# Shaping an antibody interface with ribosomal protein L7ae

An aspartate just after the first methionine stood out in this site, an acidic residue on a surface otherwise rich in lysines and hydrophobic side chains. It belonged to the target, 50S ribosomal protein L7ae from an unclassified Sulfurihydrogenibium.

Target sequence: MDLEAEKKVVSLLQFAYKSGKLRFGYENLHKLKGRYFLILAKDLSGNTKKNILKLNKFEIYFFKNKQELGKIFGKNNVGVIAVLEDNLGREIKRFLKG

The binder was an antibody Fv with a heavy chain (HC) and a light chain (LC), each numbered sequentially rather than by an antibody scheme.

Starting design: VH: EVQLQESGPSLVKPSQTLSLTCSVTGDSITDNHWSWIRKFPGNKLEYMGYIDVRGKTYYHPSLKSRISITRDTSKNQYYLQLNSVTTEDTATYYCARVSGDYWGQGTSVTVSS VL: DIVLTQSPATLSVTPGDSVSLSCRASQSVDVMLHWYQQKSHESPRLLIKYALMLMSGIPSRFSGSGSGTDFTLSINSVETEDFGMYFCQQTEVFPRTFGGGTKLEIK

Structure prediction before any mutation:
């Protein structure tokens, strides 16, 4: 993914956040209502990655580290983001597939 | 079901241009990223490049001066051109979705005088 | 370019043996390391994504481990259908690169 595509994904994620279309944290994945895909930080622990893979119910994409993801949303570390797969979520996903 | 199929010549003379077509069914080529990969004699794989959802191309640096990947969204096809081929370009050529989950069957191309 | 070194180049085994195939990267690729199987006259088949995620339809005897620079594909109790070439691929840094392959063959 080139720098321009990366900036686009960041911008779209910020808009999705402001629109209430993101859910944060591994602990909240069982509560999701609707169709979601996941963005995971690259430095997520091996145990957390394994636990998420065992759920076997989400499309998964890795993007940035926990600190960088947190910065996008004005948060501390962010390891797990569930993105609602509406039109905006699908546009984000289109860029992450590469 | 997503299917990819390569088509093109099996024999190309040195210094000529290799042109291949990938026909995609079961997916729209504007919804994914699409790649060309080749396997040399001796089982070495090379990722030649890909075209992204925007139509932007990314080429292996060693091929950048002579490779072109294009697409025709109305035909749901994308293409490889490799200019100025030599015998070192003899390989099996694959088209594949960038995620790696769907590949064509491969097409054998020999570069020989 | 990131070089992926696979070892051994050839692994001769009897069905029922358990094996491990190595892939080492010349620099960290985090978990952006994937494993493919390619049998004679077939296209590559994605087995494992992100070092450890088993793809749908792949038998559970296959597993992956590692991160950073050292990665392993394990096959617990090799079956006759498993013989062929195995390649690792990294997608962390462009150009994407493949390892040189390990040939798994019958002893």
């Amino acid at each position: 993914m080139d720098l321009e595509a990366e900036k686009k994904v960041v911008s779209l994620l910020q808009f999705a956040y402001k629109s209430g279309k993101l859910r944060f944290g591994y602990e909240n994945l069982h509560k999701l209502k609707g169709r979601y895909f996941l963005i995971l930080a690259k430095d997520l622990s091996g145990n957390t990655k394994k636990n998420i893979l065992k759920l076997n119910k989400f499309e998964i994409y890795f993007f940035k580290n926990k600190q960088e993801l947190g910065k996008i949303f004005g948060k501390n570390n962010v390891g797990v983001i569930a993105v609602l797969e509406d039109n905006l979520g699908r546009e984000i996903k289109r860029f992450l597939k590469g | 079901e997503v299917q990819l199929q390569e088509s093109g010549p099996s024999l190309v003379k040195p210094s000529q241009t290799l042109s291949l077509t990938c026909s995609v069914t079961g997916d729209s080529i504007t919804d994914n990223h699409w790649s060309w990969i080749r396997k040399f004699p001796g089982n070495k794989l090379e990722y030649m490049g890909y075209i992204d959802v925007r139509g932007k191309t990314y080429y292996h640096p060693s091929l950048k001066s002579r490779i072109s990947i294009t697409r025709d969204t109305s035909k749901n096809q994308y293409y490889l051109q490799l200019n100025s081929v030599t015998t070192e370009d003899t390989a099996t050529y694959y088209c594949a979705r960038v995620s790696g989950d769907y590949w064509g069957q491969g097409t054998s191309v020999t570069v020989s005088s | 370019d990131i070089v992926l070194t696979q070892s051994p180049a050839t692994l001769s085994v009897t069905p029922g043996d358990s094996v491990s195939l190595s892939c080492r990267a010349s620099q960290s690729v985090d978990v952006m390391l994937h494993w493919y199987q390619q049998k004679s006259h077939e296209s590559p088949r994605l087995l494992i994504k992100y070092a450890l995620m088993l793809m749908s339809g792949i038998p559970s005897r296959f597993s992956g481990s590692g991160s950073g620079t050292d990665f392993t594909l394990s096959i617990n109790s090799v079956e006759t259908e498993d013989f062929g070439m195995y390649f690792c691929q990294q997608t962390e840094v462009f150009p994407r690169t493949f390892g040189g392959g390990t040939k798994l063959e019958i002893k």

All structures and outcomes described here were computed, and none was measured in an experiment. Each mutant was compared with the parent sequence, meaning the best design up to that point.

At the start, the HC loops faced both ends of the target chain, at Asp2 and from Arg94 to Gly98. The LC loops covered the target's strand residues Ile60 and Phe62 and the helix bearing Lys49 and Leu53.

## The target's strand and chain ends

The LC Tyr50Ile mutant was predicted to come out behind the parent sequence. The tyrosine had rested against target Ile60 and Phe62 and made a hydrogen bond to the Ile60 backbone. Isoleucine, shorter and without a hydroxyl, kept only the Phe62 contact. New contacts elsewhere, including a salt bridge from HC Asp31 to target Arg94, apparently did not compensate.

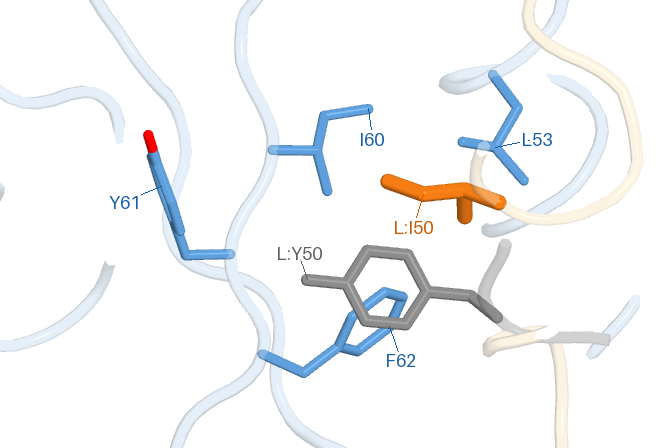
LC Tyr50Ile beside target Leu53, Ile60 and Phe62, with the old side chain in gray, the new one in orange and target residues in blue. Each close-up shows one of several predicted models, with close polar atoms joined by dashes; the discussion ignores those that don't recur across predictions.

The computed affinity of HC Arg54His fell far behind that of the parent sequence. Arginine had paired its charge with target Asp2 while lying against Phe95, a double role that a short, mostly neutral histidine would struggle to fill. The mutant could not be placed reliably on the target, however, so its contacts remained unknown.

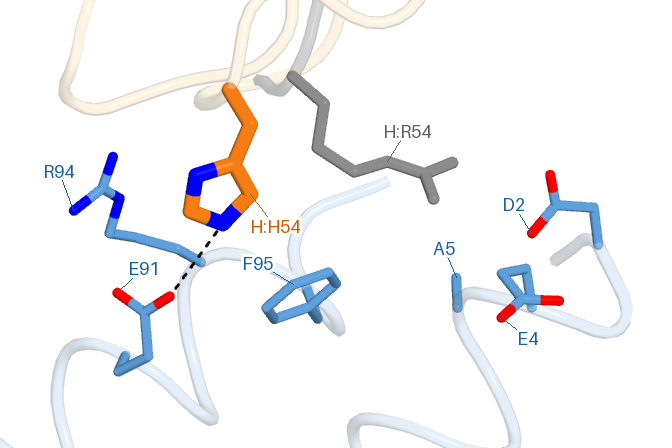
HC Arg54His with nearby target residues, including Asp2, Glu4, Arg94 and Phe95.

The HC Arg54Ala mutant was expected to bind less strongly than the parent sequence. Alanine made no lasting contact with the target, although neighboring HC Val53 picked up target Phe95. Both replacements suggested that this position needed arginine's reach and positive charge, and the arginine stayed.

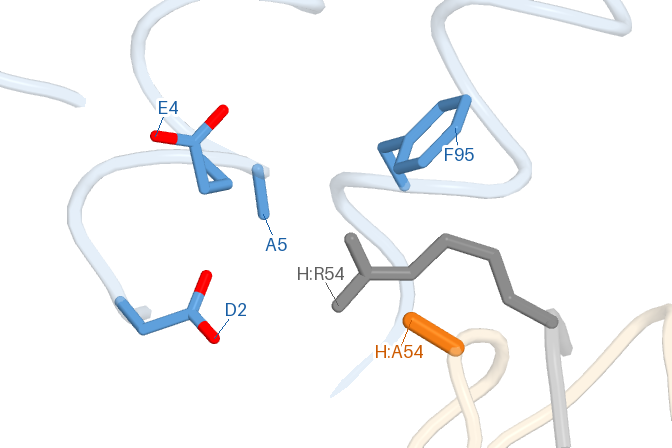
HC Arg54Ala with target Asp2, Glu4, Ala5 and Phe95.

Carrying LC Arg96Leu, the antibody was predicted to bind like the parent sequence. Arginine had donated a hydrogen bond to the backbone of target Gly98, whereas leucine found no stable partner. That bond therefore seemed dispensable, but the replacement offered no advantage and was not kept.

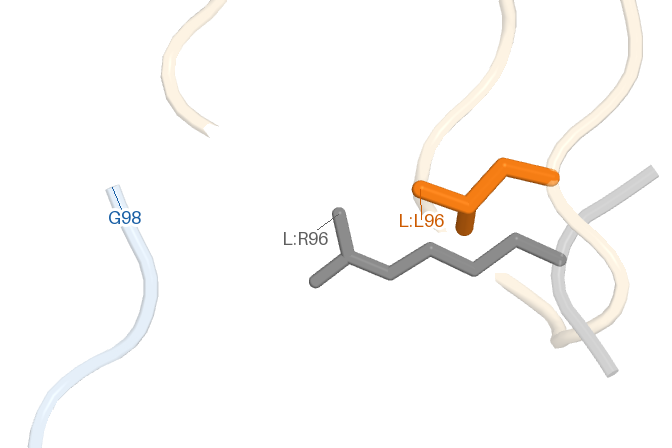
LC Arg96Leu near target Gly98.

With HC Tyr58His, modelled binding stayed about where it was. The tyrosine had touched target Asp2 and made a hydrogen bond to it, and histidine maintained neither interaction. Perhaps the salt bridges from HC Arg54 and Lys56 already served that aspartate well enough. The parent sequence was retained.

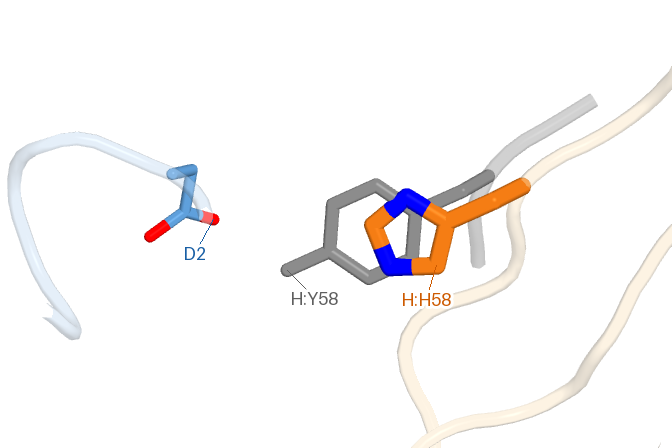
HC Tyr58His near target Asp2.

## The light chain over Phe62 and the adjacent helix

When LC Met32Phe was tested, it came out ahead of the parent sequence in the prediction and was carried forward. Both side chains lay against target Phe62. Elsewhere, LC Leu52 gained contact with target Lys54, while the hydrogen bond from HC Tyr58 to target Asp2 and the salt bridge from LC Glu92 to target Lys42 disappeared. Two aromatic rings can pack well together, but with these wider shifts the contacts did not single out a cause.

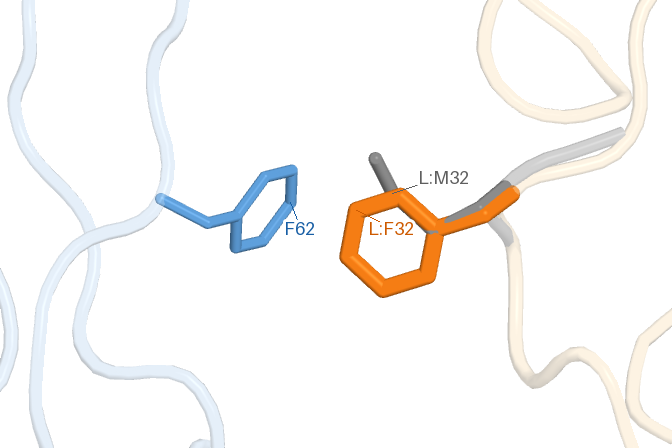
LC Met32Phe beside target Phe62, with the earlier binder superimposed on the new pose.

The predicted affinity of LC Leu52Ile was roughly even with that of the new parent sequence. Either isomer nestled against target Lys50, Leu53 and Lys54, where the lysines' hydrocarbon stems could extend the hydrophobic surface. The location of the branch seemed to matter little, and leucine remained.

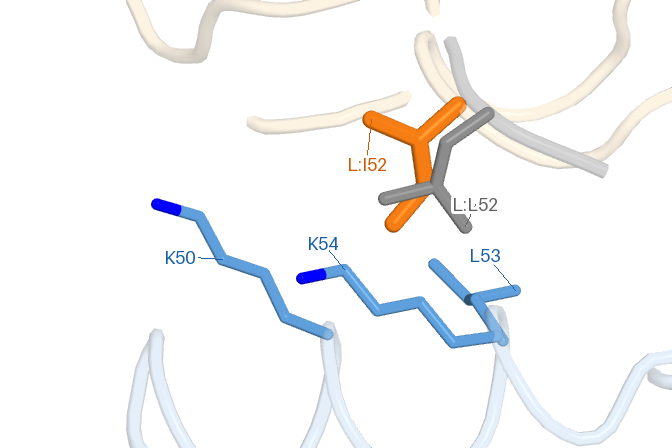
LC Leu52Ile with target Lys50, Leu53 and Lys54.

## The heavy chain around Asp2

The HC Lys56Arg mutant was expected to bind about as strongly as the parent sequence and was not adopted. Arginine preserved the salt bridge to target Asp2 and added packing against it. However, HC Asp52 now sat close to that same aspartate, and repulsion between the two may have offset any benefit.

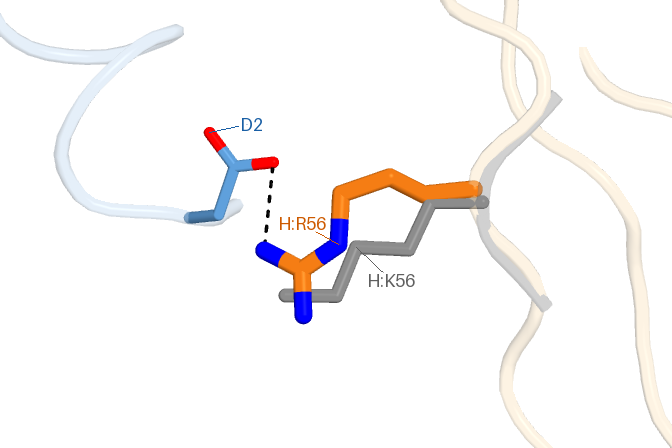
HC Lys56Arg beside target Asp2.

Carrying HC Asp52Asn, the antibody was predicted to bind better than the parent sequence. The aspartate had made no consistent contact, whereas asparagine formed a hydrogen bond to target Asp2. HC Arg54 also settled against target Asp2 and Glu4, and HC Val53 against target Phe95, although HC Lys56 lost its salt bridge. Exchanging a negative charge for a similarly sized neutral amide probably let the loop fit this acidic patch more closely. The replacement joined LC Met32Phe in the parent sequence.

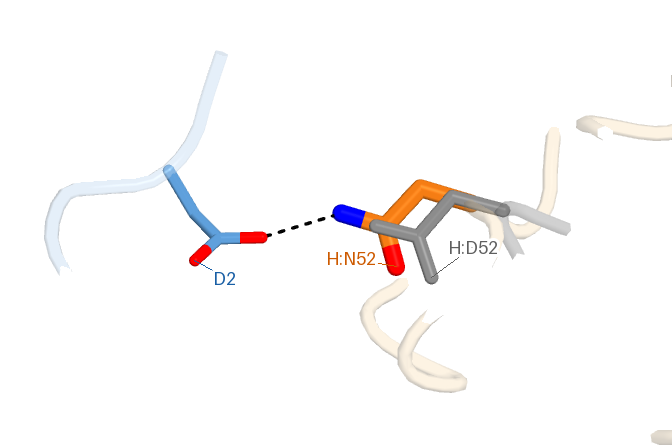
HC Asp52Asn beside target Asp2.

With HC Tyr58Trp, computed binding was essentially unchanged, so tyrosine stayed. By now it only grazed target Met1 and Asp2, while the larger tryptophan leaned on Asp2. At target Gly98, a backbone hydrogen bond from HC His33 appeared and packing by HC Val98 was lost. With histidine and tryptophan both tolerated, HC position 58 looked peripheral.

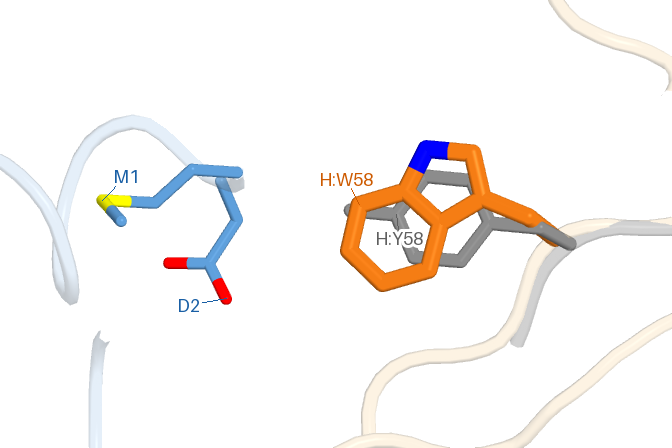
HC Tyr58Trp with target Met1 and Asp2.

## The first and third light-chain loops

Once tested, LC Arg96Glu came out behind the parent sequence in predicted binding and was dropped. The hydrogen bond to the target Gly98 backbone vanished, and HC His33 gained one there as HC Val98 lost contact. Since leucine had given up the same bond without penalty, the negative charge was the likelier problem. Gly98 ended the modelled target chain, and its backbone oxygens would make poor neighbors for glutamate.

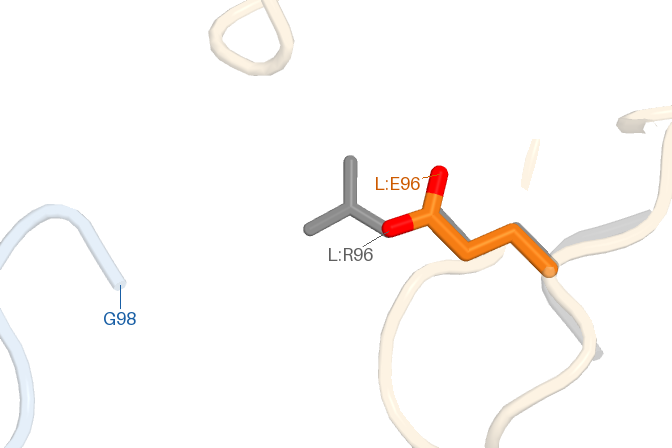
LC Arg96Glu near target Gly98.

The modelled affinity of LC Asp30Glu, set against the parent sequence, came out far behind. Aspartate had formed a salt bridge with target Lys49, but glutamate merely brushed target Lys42. The charge was the same, so the extra methylene probably carried the carboxylate out of position. The aspartate was kept.

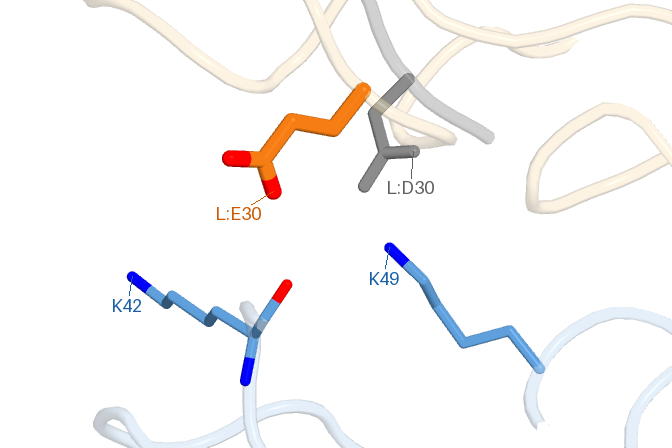
LC Asp30Glu with target Lys42 and Lys49.

The LC Phe32Gln mutant was predicted to bind about as strongly as the parent sequence. Phenylalanine had packed against target Phe62, which glutamine hardly reached. The contacts did not explain this tolerance, and it cautioned against crediting the earlier gain to ring packing alone. Phenylalanine remained in place.

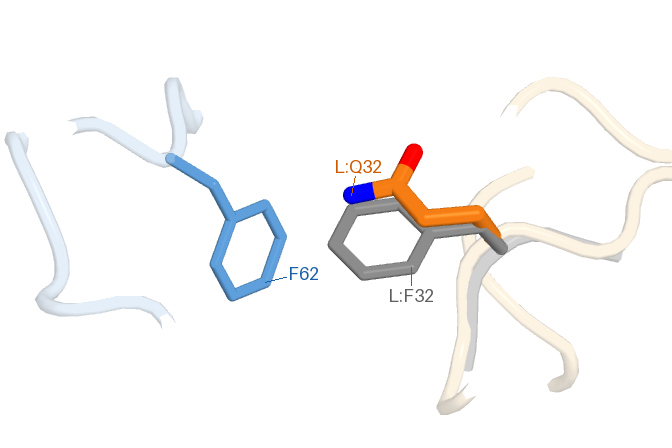
LC Phe32Gln beside target Phe62.

## The heavy chain at the target's C-terminal end

Carrying HC Asn52Arg, the antibody was expected to bind far worse than the parent sequence. Asparagine's hydrogen bond to target Asp2 gave way to contacts with target Met1 and Gly98, including a bond to the Gly98 backbone. Meanwhile, HC Val53 lost its packing against target Phe95, and HC Arg54 its packing against target Asp2 and Ala5. The bulky arginine seemed to make its own contacts at its neighbors' expense, and asparagine was retained.

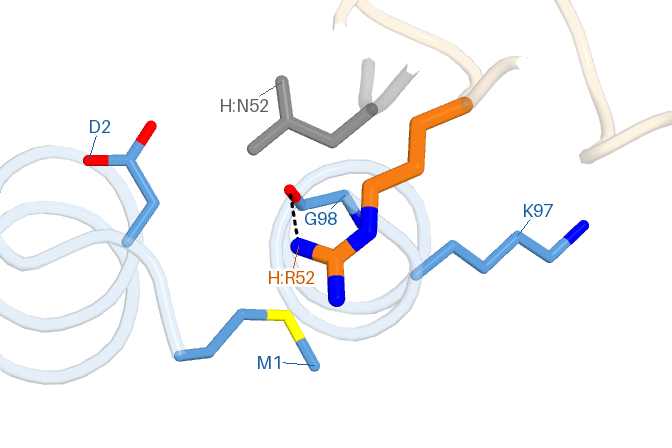
HC Asn52Arg with target Met1, Asp2, Lys97 and Gly98.

With HC His33Asp, predicted binding held roughly steady, and the parent sequence stood. Histidine had lain against target Lys97 and Gly98 and made a hydrogen bond to the Lys97 backbone. Aspartate only skimmed both residues, and HC Val53 lost contact with target Arg94. The histidine's interactions thus appeared to bring little net benefit.

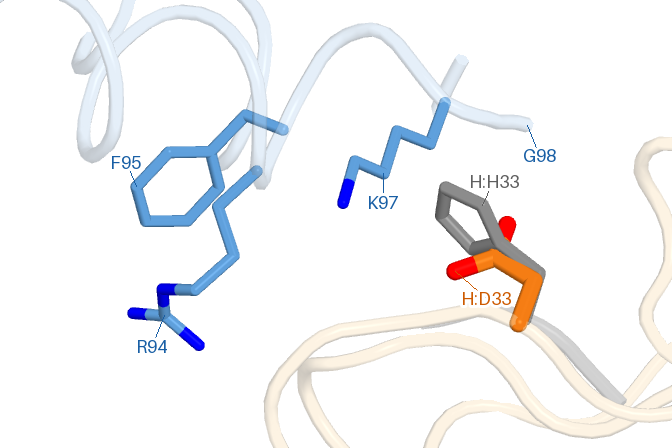
HC His33Asp with target Arg94, Phe95, Lys97 and Gly98.

When HC His33Ala was tested, it was computed to come out ahead, and it became the parent sequence. Alanine scarcely met target Lys97 and Gly98, and both HC Val98 and LC Arg96 let go of Gly98. In exchange, HC Asn32 packed against target Lys97 and formed a hydrogen bond to it. A small, uncharged side chain may have allowed this neighbor to engage, as neither histidine nor aspartate had done.

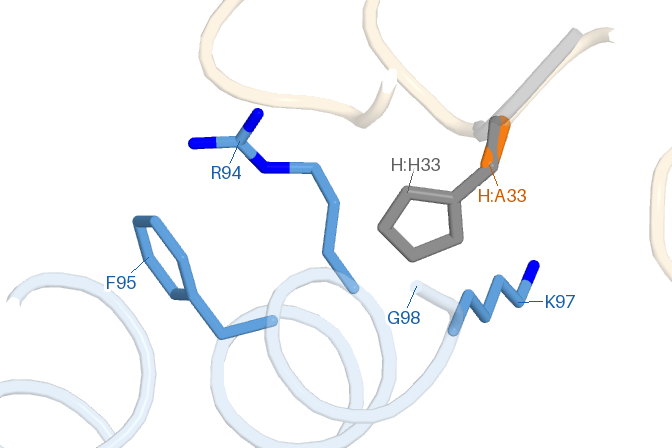
HC His33Ala with target Arg94, Phe95, Lys97 and Gly98.

## The strand at Ile60

The predicted affinity of LC Tyr50Thr fell behind that of the parent sequence, so tyrosine was kept. Its ring had spanned target Leu53, Ile60 and Phe62, with a hydrogen bond to the Ile60 backbone, whereas threonine reached only Leu53. LC Met53 gained contacts with target Leu53 and Ile60, and LC Leu52 lost target Lys50. Like isoleucine, threonine was probably too short to cover the patch and reach the backbone, despite having a hydroxyl.

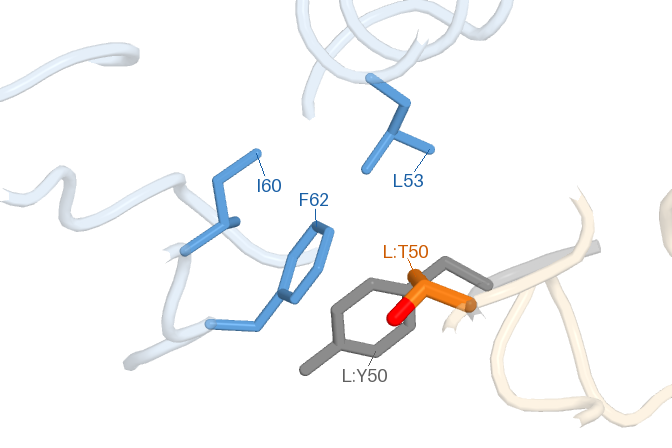
LC Tyr50Thr with target Leu53, Ile60 and Phe62.

## The interface as a whole

The best design combined LC Met32Phe, HC Asp52Asn and HC His33Ala. It was predicted to bind far better than the starting design, and its interface was modelled with confidence.

Final design: VH: EVQLQESGPSLVKPSQTLSLTCSVTGDSITDNAWSWIRKFPGNKLEYMGYINVRGKTYYHPSLKSRISITRDTSKNQYYLQLNSVTTEDTATYYCARVSGDYWGQGTSVTVSS VL: DIVLTQSPATLSVTPGDSVSLSCRASQSVDVFLHWYQQKSHESPRLLIKYALMLMSGIPSRFSGSGSGTDFTLSINSVETEDFGMYFCQQTEVFPRTFGGGTKLEIK

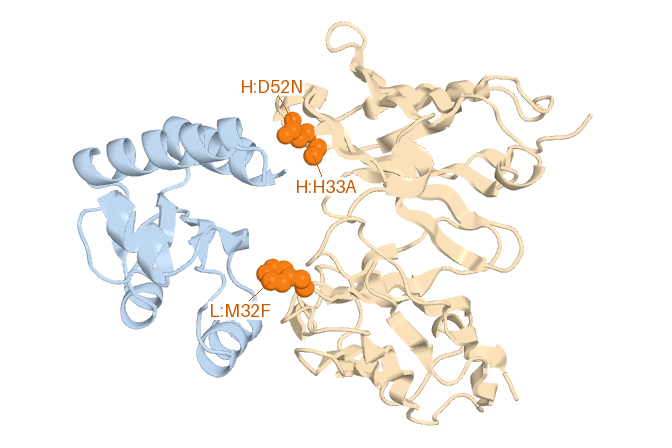
The final complex, with the target in pale blue, the binder in pale orange and side chains that differ from the start as orange spheres.

On the heavy chain, the predictions favored a long, positive arginine at position 54 to span target Asp2 and Phe95, supported by a compact, neutral hydrogen-bonding residue at position 52. They also favored a small, uncharged side chain at HC position 33, with HC Asn32 engaging target Lys97.

On the light chain, they favored tyrosine at position 50, covering target Leu53, Ile60 and Phe62 while bonding to the strand backbone, and a short aspartate at position 30 facing target Lys49. At LC position 32, phenylalanine was preferred to methionine, though glutamine later did about as well. LC position 52 and HC positions 56 and 58 accepted the related side chains that were tried.

The changes to avoid, according to the predictions, were shortening HC Arg54 or LC Tyr50, lengthening LC Asp30, putting an acid or a bulky arginine at HC position 52, and placing a negative charge at LC position 96 near the end of the target chain.